Side-chain replacements in a minibinder for a Pseudomonadota zinc-finger protein

Target, a transcription factor zinc-finger domain-containing protein: MICCGCNTGTLMPVRLDQGTGPAGYQCNACSGPLLSLAPYLDWAKAQASTSSSTTPSSSSEPFEGDAKDSKRALSCPKCSRLMLRFNVLADKAHGLDFCFHCEEVWLDAGEWQYLKARDLHTRITTVSTDPYQRRLREQAARDAAAQRFRGVVGEEGFDEVQRFADWLRQQPAREAILRYLSNEARAA

Starting binder, 63 residues in three helices: QRFYEEEAKKEFKKLLKEYYEYTMPDPTEEDVEEAFKIVEKSFEDNPEEYEKYYEWFRRIFEN

Modelled complex:
């Protein structure tokens, strides 16, 4: 199969993660994996059965440097239908591309490790659900509102408000605090 | 058939554009055109595919 991501490599059978991950394919040129949902789901179910109560192998480092979208509109390498993108997070930087007909999922190079860093690698079908994507859109709307607000108060003002918001979220009386502040602002 | 070639193309490109605004950072007209090239062939061979994609996009925007 010709790679759908770069259109130059060949998708070679592999098992991801040095043999500990799901069976699938990987491009020999761009390294992007293609996962078939059935063997992936079998692998994911086995992961839940073998999970220990503690897996604190914590690389707290965000993995963003190696994950890349190599091609944005993709055709399924098996059936040529347009693959549909589902965002992983609200920033839209990384997405999973699904073929509904063949039940295949494309990831760009590095995106498997990106998912693992966020504990999403066993739940990629959750990413494709309407409730998940709706939560992402709501988060994006909140982020856009925050950016507009940052423009109103400036960088230092935004930082001040964010520090206060962090403190406020921990307050049991946060609604009373907000009401008090609102009244004080009008009285001034 | 000719109705589907003209108005259906325009409508579907609009849906793709709106879809990519939700799913891609900084989507371009080239992104929409590439996606449309992919589906154009599929719709000629399997016209029911248009309705599947249309309903899927519609559901995203209504919720």
């Amino acid at each position: 199969m010709i790679c759908c991501g770069c259109n130059t490599g060949t998708l070679m059978p592999v098992r991801l993660d040095q043999g500990t991950g799901p069976a699938g394919y990987q491009c020999n040129a761009c390294s992007g994996p293609l996962l078939s949902l059935a063997p992936y789901l079998d692998w994911a179910k086995a992961q839940a059965s073998t999970s220990s109560s503690t897996t604190p192998s914590s690389s707290s480092e965000p993995f963003e440097g190696d994950a890349k979208d190599s091609k944005r509109a993709l055709s399924c390498p098996k059936c040529s239908r347009l693959m549909l993108r589902f965002n992983v997070l609200a920033d839209k930087a990384h997405g999973l591309d699904f073929c509904f007909h063949c039940e295949e999922v494309w990831l760009d190079a590095g995106e498997w490790q990106y998912l693992k860093a966020r504990d999403l690698h066993t739940r990629i079908t959750t990413v494709s659900t309407d409730p998940y994507q709706r939560r992402l859109r709501e988060q994006a709307a909140r982020d856009a509102a925050a950016q507009r607000f940052r423009g109103v108060v400036g960088e230092e003002g935004f930082d001040e408000v964010q520090r206060f918001a962090d403190w406020l979220r921990q307050q049991p009386a946060r609604e009373a605090i907000l009401r008090y502040l609102s009244n004080e602002a009008r009285a001034a | 058939q000719r109705f589907y070639e003209e108005e259906a193309k325009k409508e579907f490109k609009k849906l793709l554009k709106e879809y990519y605004e939700y799913t891609m950072p900084d989507p371009t007209e080239e992104d929409v055109e590439e996606a449309f090239k992919i589906v154009e062939k599929s719709f000629e061979d399997n016209p029911e595919e248009y309705e599947k994609y249309y309903e899927w996009f519609r559901r995203i925007f209504e919720n």

The site centered on a target strand running from Leu84 to Asn87, with loop residues Arg72 to Ser75, Arg81, Leu82 and Lys92 and helical residues Asp130 and Arg137 around it. The binder's first helix hydrogen-bonded along the strand, its second covered Leu82, and its third covered Leu84 and Phe86.

All structures and effects here were computed, by comparing predicted interfaces, and none was measured. Each variant was built on and compared with the reference, the best design up to that point. Residues numbered above 63 always belong to the target.

The first variant had glycine in place of Tyr20 and lysine in place of Glu34. Both old residues grazed target Ala73, and Tyr20 also Leu82. The pair probably left the binder binding much less tightly. No reliable pose emerged. Glycine may have weakened the first helix, or lysine may have suited this basic site poorly.

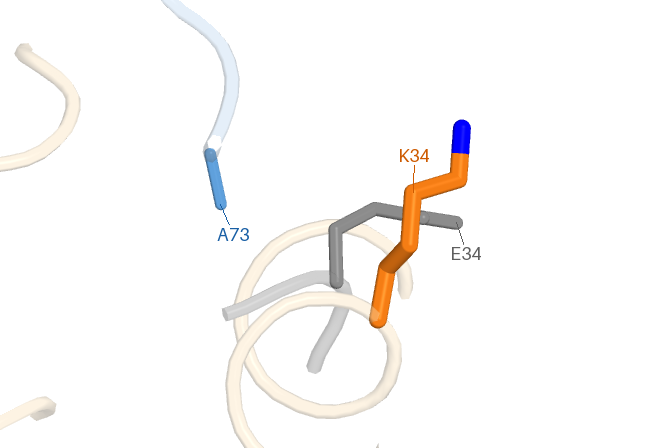
Lysine in place of Glu34 by target Ala73, with the old side chain gray, the new one orange and the target blue. Dashes in these pictures mark polar contacts in a single prediction; a bond that most other predictions lack is treated as absent in the text.

The next variant had asparagine in place of Asp26, lysine in place of Glu34, leucine in place of Val39 and lysine in place of Glu49. Asp26 and Glu34 lightly touched target Arg72 and Ala73, respectively, Val39 rested on Leu82, and Glu49 formed a salt bridge with Arg81. The predicted outcome was a large loss of affinity. The binder found no dependable placement, plausibly because it gave up negative charge facing a basic surface.

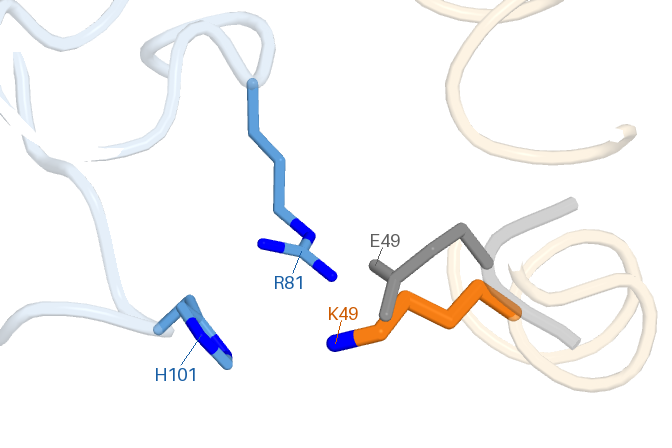
Lysine in place of Glu49, with target Arg81 and His101.

Glutamate was tried in place of Tyr19, with glycine in place of Ser42. Tyr19 lay against target Leu84 and hydrogen-bonded to the Arg85 backbone, while Ser42 brushed Arg81. Introducing the pair sharply lowered predicted affinity. The pose became uncertain. A short, charged side chain would be a poor substitute for a ring on leucine, though the glycine could also have loosened the second helix.

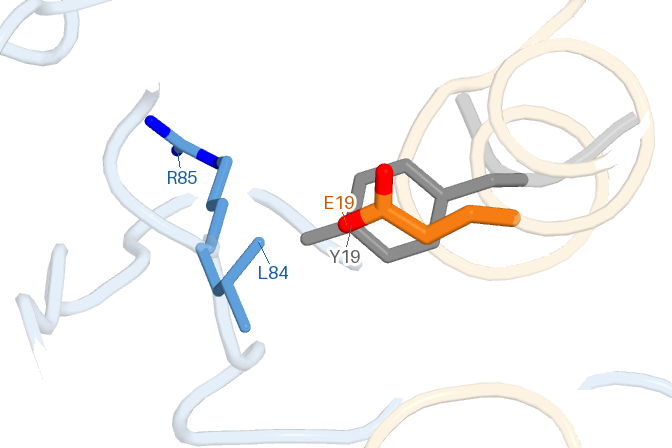
Glutamate in place of Tyr19, with target Leu84 and Arg85.

Arginine went in place of Glu49, the salt-bridge partner of target Arg81. The computed verdict was reduced binding. Arg49 made no lasting contact with the target, probably because an attraction between opposite charges had become a repulsion.

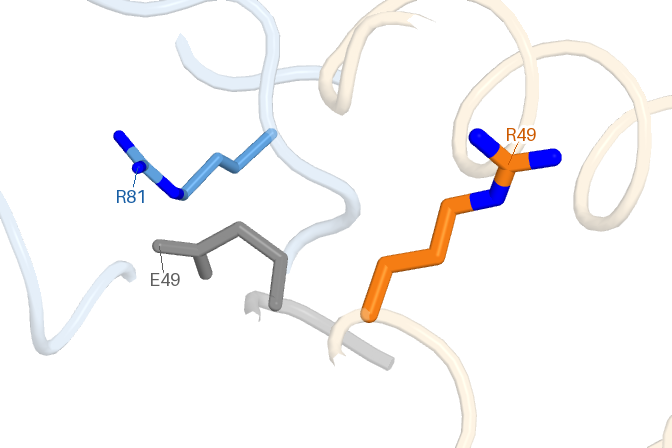
Arginine in place of Glu49, with target Arg81.

Another variant had isoleucine in place of Leu16, which just reached target Leu82, and glutamate in place of Asp31, which lay against Arg72 in a salt bridge. These probably left the binder holding the target far less tightly. Ile16 made no steady contact, and Glu31 only grazed Lys71. Binder Pro25 lost its backbone hydrogen bond to Arg72, and Ile38 traded Leu74 for Arg81. The weakened grip on Arg72 may explain the drop, but either replacement could have caused it.

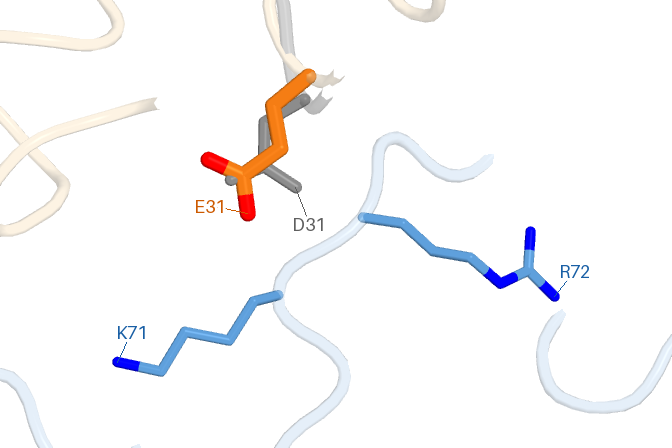
Glutamate in place of Asp31, with target Lys71 and Arg72.

Methionine in place of Tyr19 came with glutamine in place of Thr23. Tyr19 touched target Leu84 and Arg85, and Thr23 lay against Arg85 with a backbone hydrogen bond to it. The prediction was a loss of affinity. Gln23 hydrogen-bonded to Arg85 and Asn87, and its binder neighbors gained contacts, but Met19 had no stable partner. Losing the tyrosine's ring and hydroxyl seemed the likelier cause.

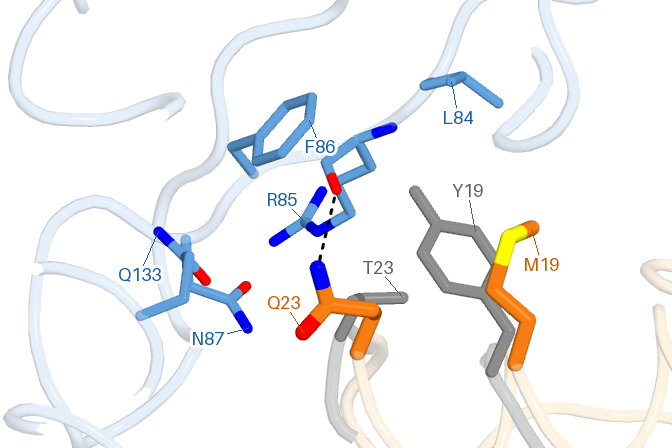
Glutamine in place of Thr23 and methionine in place of Tyr19, with target Leu84 to Asn87 and Gln133.

One variant combined valine in place of Thr23, glutamine in place of Asp26, and arginine in place of both Ile38 and Asn63. Thr23 lay on target Arg85, and Ile38 on Ala73, Leu74, Ser75 and Leu82. Asp26 skimmed Arg72, and Asn63 skimmed Arg134 and Arg137. Introducing all four greatly lowered modelled affinity. No trustworthy pose remained. Arg38 was a natural suspect, as it put a long, charged chain on a largely nonpolar patch.

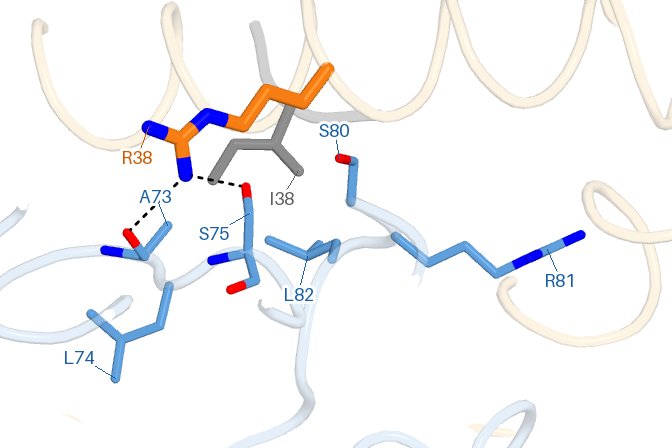
Arginine in place of Ile38, with target Ala73 to Ser75 and Ser80 to Leu82.

Valine in place of Thr23 was then paired with phenylalanine in place of Met24. The old residues lay against target Arg85 and Arg72, respectively. The predicted verdict was improved binding, and this variant became the reference. Val23 stayed on Arg85, with its backbone now bonded to Asn87, and binder Tyr22 gained a backbone hydrogen bond to Lys92. Phe24 touched both arginines. Aromatic rings pack well against arginine, which may have helped, although the two replacements could not be credited separately.

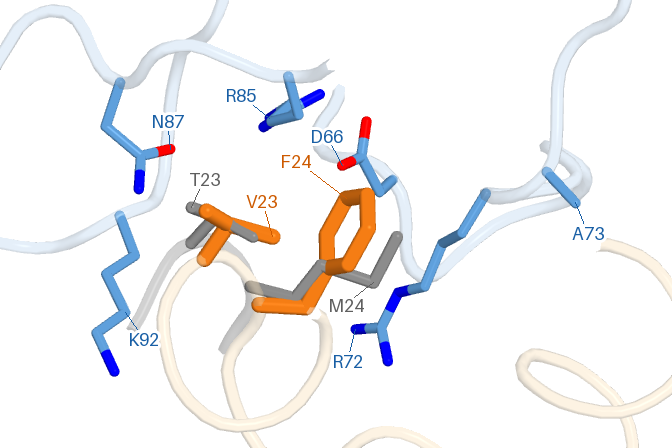
Valine in place of Thr23 and phenylalanine in place of Met24, with target residues including Arg72, Arg85, Asn87 and Lys92.

Arginine was put in place of Ala35, which sat against target Leu82. This probably left the binder binding far less tightly. The complex had no convincing arrangement, suggesting that a spot filled by a methyl group could not take a bulky, charged side chain.

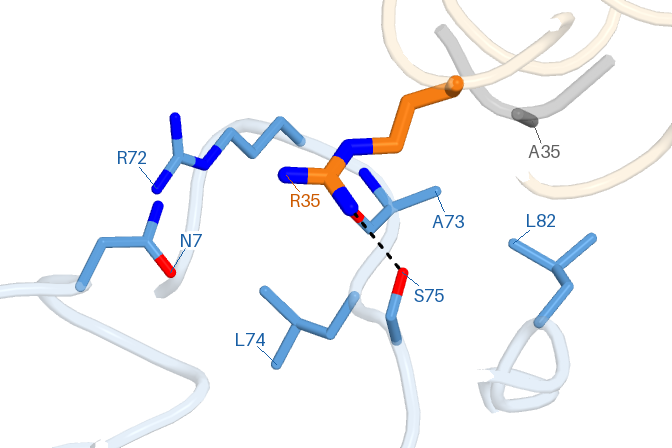
Arginine in place of Ala35, with target residues including Arg72, Leu74 and Leu82.

Phenylalanine was tested in place of Trp56, which covered target Leu84 and Phe86. The predicted outcome was a gain of affinity, and the replacement was carried forward. Phe56 touched the same residues, so the contacts did not explain the gain. The smaller ring may have fitted more comfortably.

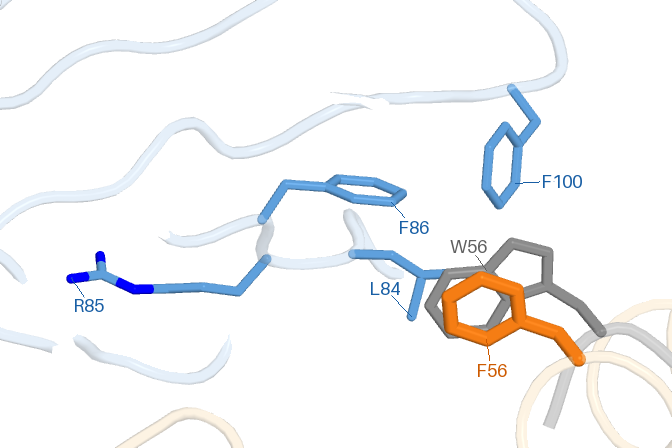
Phenylalanine in place of Trp56, with target Leu84 to Phe86 and Phe100.

The following variant had phenylalanine in place of Pro27, which grazed target Arg72, and tryptophan in place of Phe57, which rested on Leu84. Introducing them lowered predicted affinity. Neither new ring held a contact, although binder Glu34 settled on Ala73. Tryptophan may have been too large for its spot, or the loop may have needed proline's stiffness.

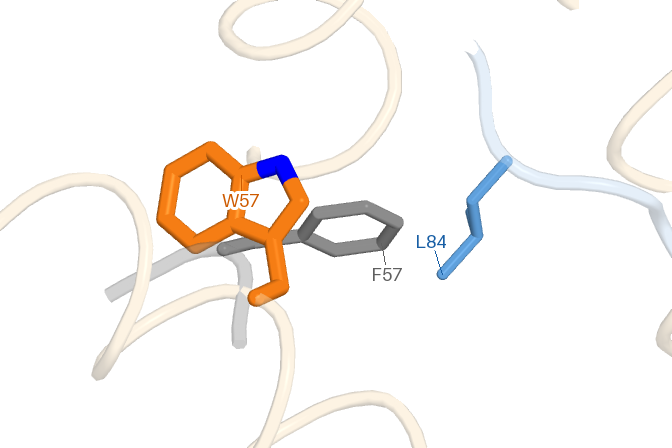
Tryptophan in place of Phe57, with target Leu84.

Arginine was placed in the loop in place of Asn46, which lightly touched target Arg81. The modelled verdict was reduced binding. Arg46 brought its positive charge close to Arg81. Binder Ser42 gained a hydrogen bond to the Ser80 backbone, but Glu49 no longer packed against Arg81, nor Phe57 against Leu84. Repulsion likely disturbed the third helix's seating.

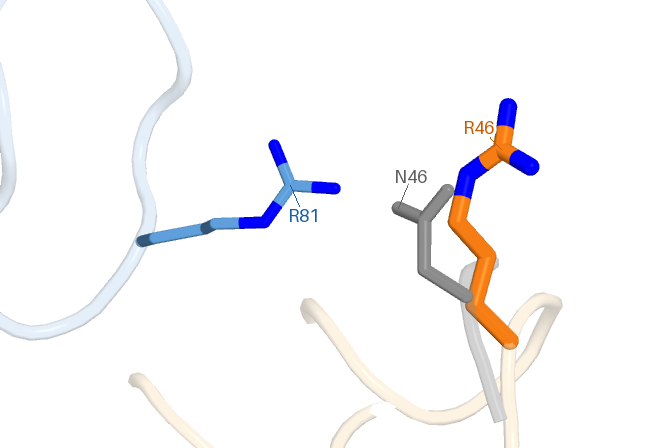
Arginine in place of Asn46, with target Arg81.

Glutamate in place of Asp26 was combined with tyrosine in place of Arg59. In this reference, the Asp26 backbone hydrogen-bonded to target Arg72, and Arg59 formed a salt bridge with Asp130. The pair probably left the binder binding less tightly. Glu26 kept the backbone bond, and Tyr59 lay against Asp130 and hydrogen-bonded to it, while binder Phe57 came off Leu84. A neutral hydrogen bond may have been a poor exchange for the charge pair.

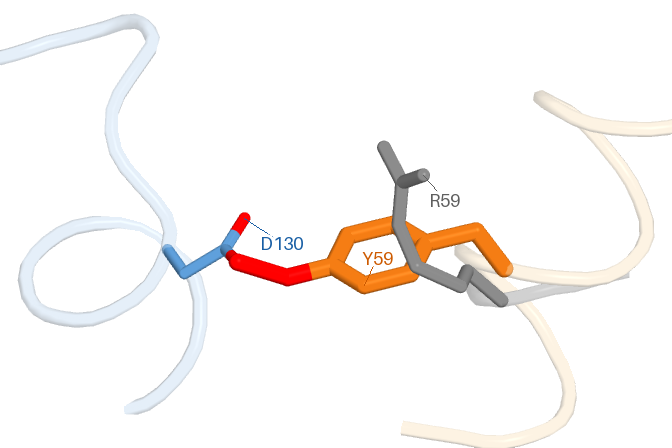
Tyrosine in place of Arg59, with target Asp130.

Aspartate went in place of Glu49, opposite target Arg81. The prediction was essentially no change in affinity, and the reference stayed. Asp49 kept the salt bridge, binder Asn46 hydrogen-bonded to Arg81, and Lys52 and Tyr53 reached Phe100. Negative charge apparently mattered more here than chain length.

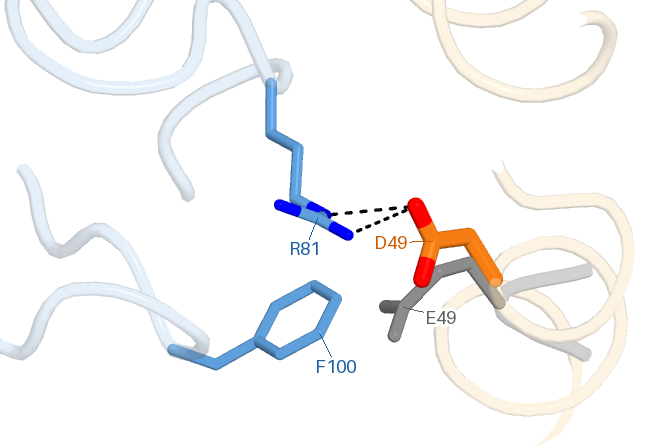
Aspartate in place of Glu49, with target Arg81 and Phe100.

Glutamate in place of Asp31 returned, now with glutamine in place of Glu34. The old residues formed salt bridges with target Arg72 and Lys71, respectively. Introducing the pair kept predicted affinity about level, and neither was retained. Glu31 held its bridge this time, while Gln34 only brushed Ala73. Binder Tyr22 gained a hydrogen bond to Arg137, and Asp26 lost its bond to Arg72. The longer acid was thus tolerated in this setting, and the Lys71 bridge seemed dispensable.

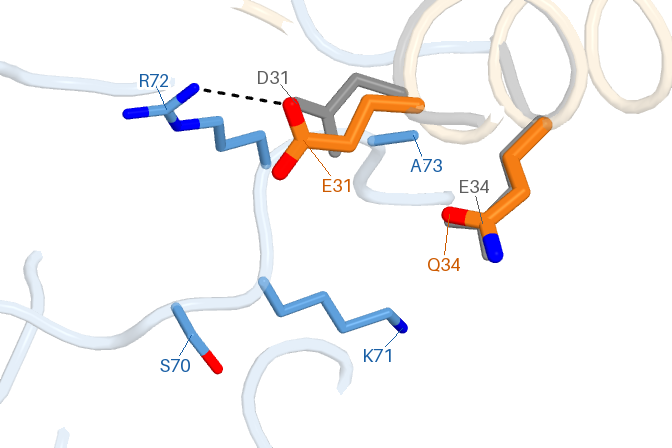
Glutamate in place of Asp31 and glutamine in place of Glu34, with target Ser70 to Ala73.

Another set was tyrosine in place of Phe24, methionine in place of both Glu34 and Ile38, and asparagine in place of Glu49. Phe24 lay on target Arg72 and Arg85, Ile38 lay on Ala73, Ser75 and Leu82, and the glutamates paired with Lys71 and Arg81. The computed verdict was greatly reduced binding. Tyr24 and Met38 kept the old partners, Met34 grazed Ala73, and Asn49 hydrogen-bonded to Arg81. Losing both salt bridges may have outweighed new hydrogen bonds from binder Tyr20 and Tyr22.

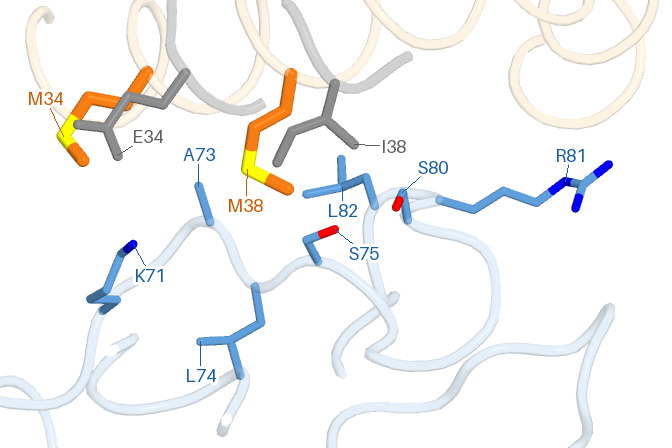
Methionine in place of Ile38 and Glu34, with target residues including Lys71, Ala73, Ser75 and Leu82.

A further variant had valine in place of Ile38, glutamine in place of Glu49, phenylalanine in place of Tyr53 and leucine in place of Phe56. Ile38 and Glu49 had the partners just described, Tyr53 touched target Leu82 and Leu84 and hydrogen-bonded to the Leu82 backbone, and Phe56 covered Leu84 and Phe86. These probably left the binder binding less tightly. Val38 lost Ala73, Gln49 the salt bridge, Phe53 the hydrogen bond and Leu84, and Leu56 lost Phe86. Several small losses may have added up.

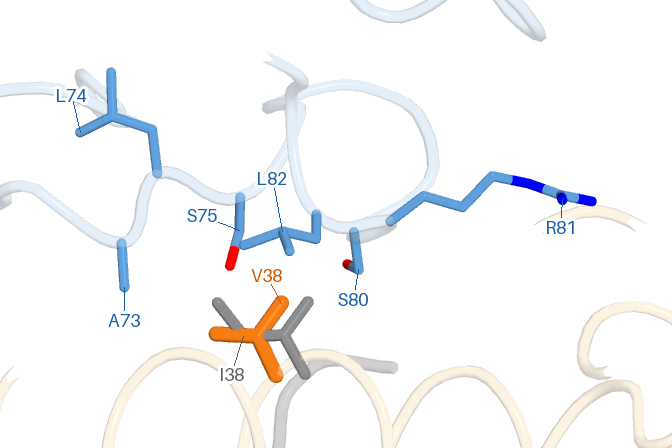
Valine in place of Ile38, with target Ala73 to Ser75 and Ser80 to Leu82.

Leucine in place of both Tyr22 and Phe61 came with tryptophan in place of Lys52 and glutamine in place of Asn63. The Tyr22 backbone bonded to target Lys92, Asn63 grazed Arg134, and the other two had no steady contact. The predicted outcome was a gain of affinity, and all four were kept. Leu22 retained the backbone bond and lay against Arg137, Trp52 covered Leu84 and Phe100, and Gln63 hydrogen-bonded to Asp130 and Arg137. Leu61 stayed off the target. The broader interface likely helped, though no replacement was isolated.

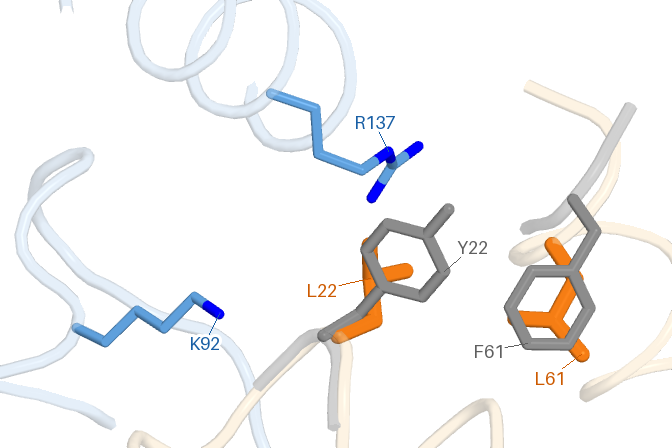
Leucine in place of Tyr22 and Phe61, with target Lys92 and Arg137.

That variant was the best overall, carrying Leu22, Val23, Phe24, Trp52, Phe56, Leu61 and Gln63. Its interface was modelled with confidence, and it was predicted to bind far better than the start.

Final binder: QRFYEEEAKKEFKKLLKEYYELVFPDPTEEDVEEAFKIVEKSFEDNPEEYEWYYEFFRRILEQ

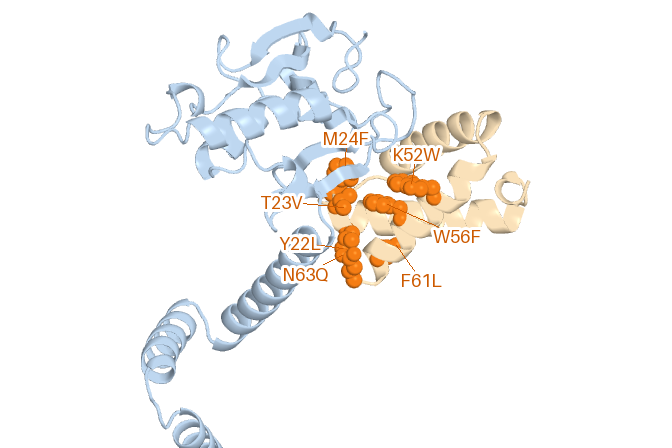
The final complex, with the target pale blue, the binder pale orange and the changed side chains as orange spheres.

The predictions favored nonpolar cover for the target's two leucines. Leu82 took the binder's small Ala35 and branched Ile38 and Val39. Leu84, with nearby Phe86 and Phe100, took rings at binder positions 19, 52, 53, 56 and 57, with phenylalanine preferred to tryptophan at 56. Tyrosines at 19 and 53 also bonded to the target backbone. The backbone of binder residues 21 to 26 bonded to Arg72, Asn87 and Lys92, while Val23 and Phe24 covered Arg85.

Around this core, the predictions favored matched charges: acids at binder positions 31 and 49 for target Arg72 and Arg81, and arginine at 59 for Asp130, with Gln63 bonding alongside. The clearest things to avoid were positive charge near Arg81 and a bulky, charged residue at 35. Evidence against losing Tyr19, placing arginine at 38 or adding helical glycines came only from combined replacements.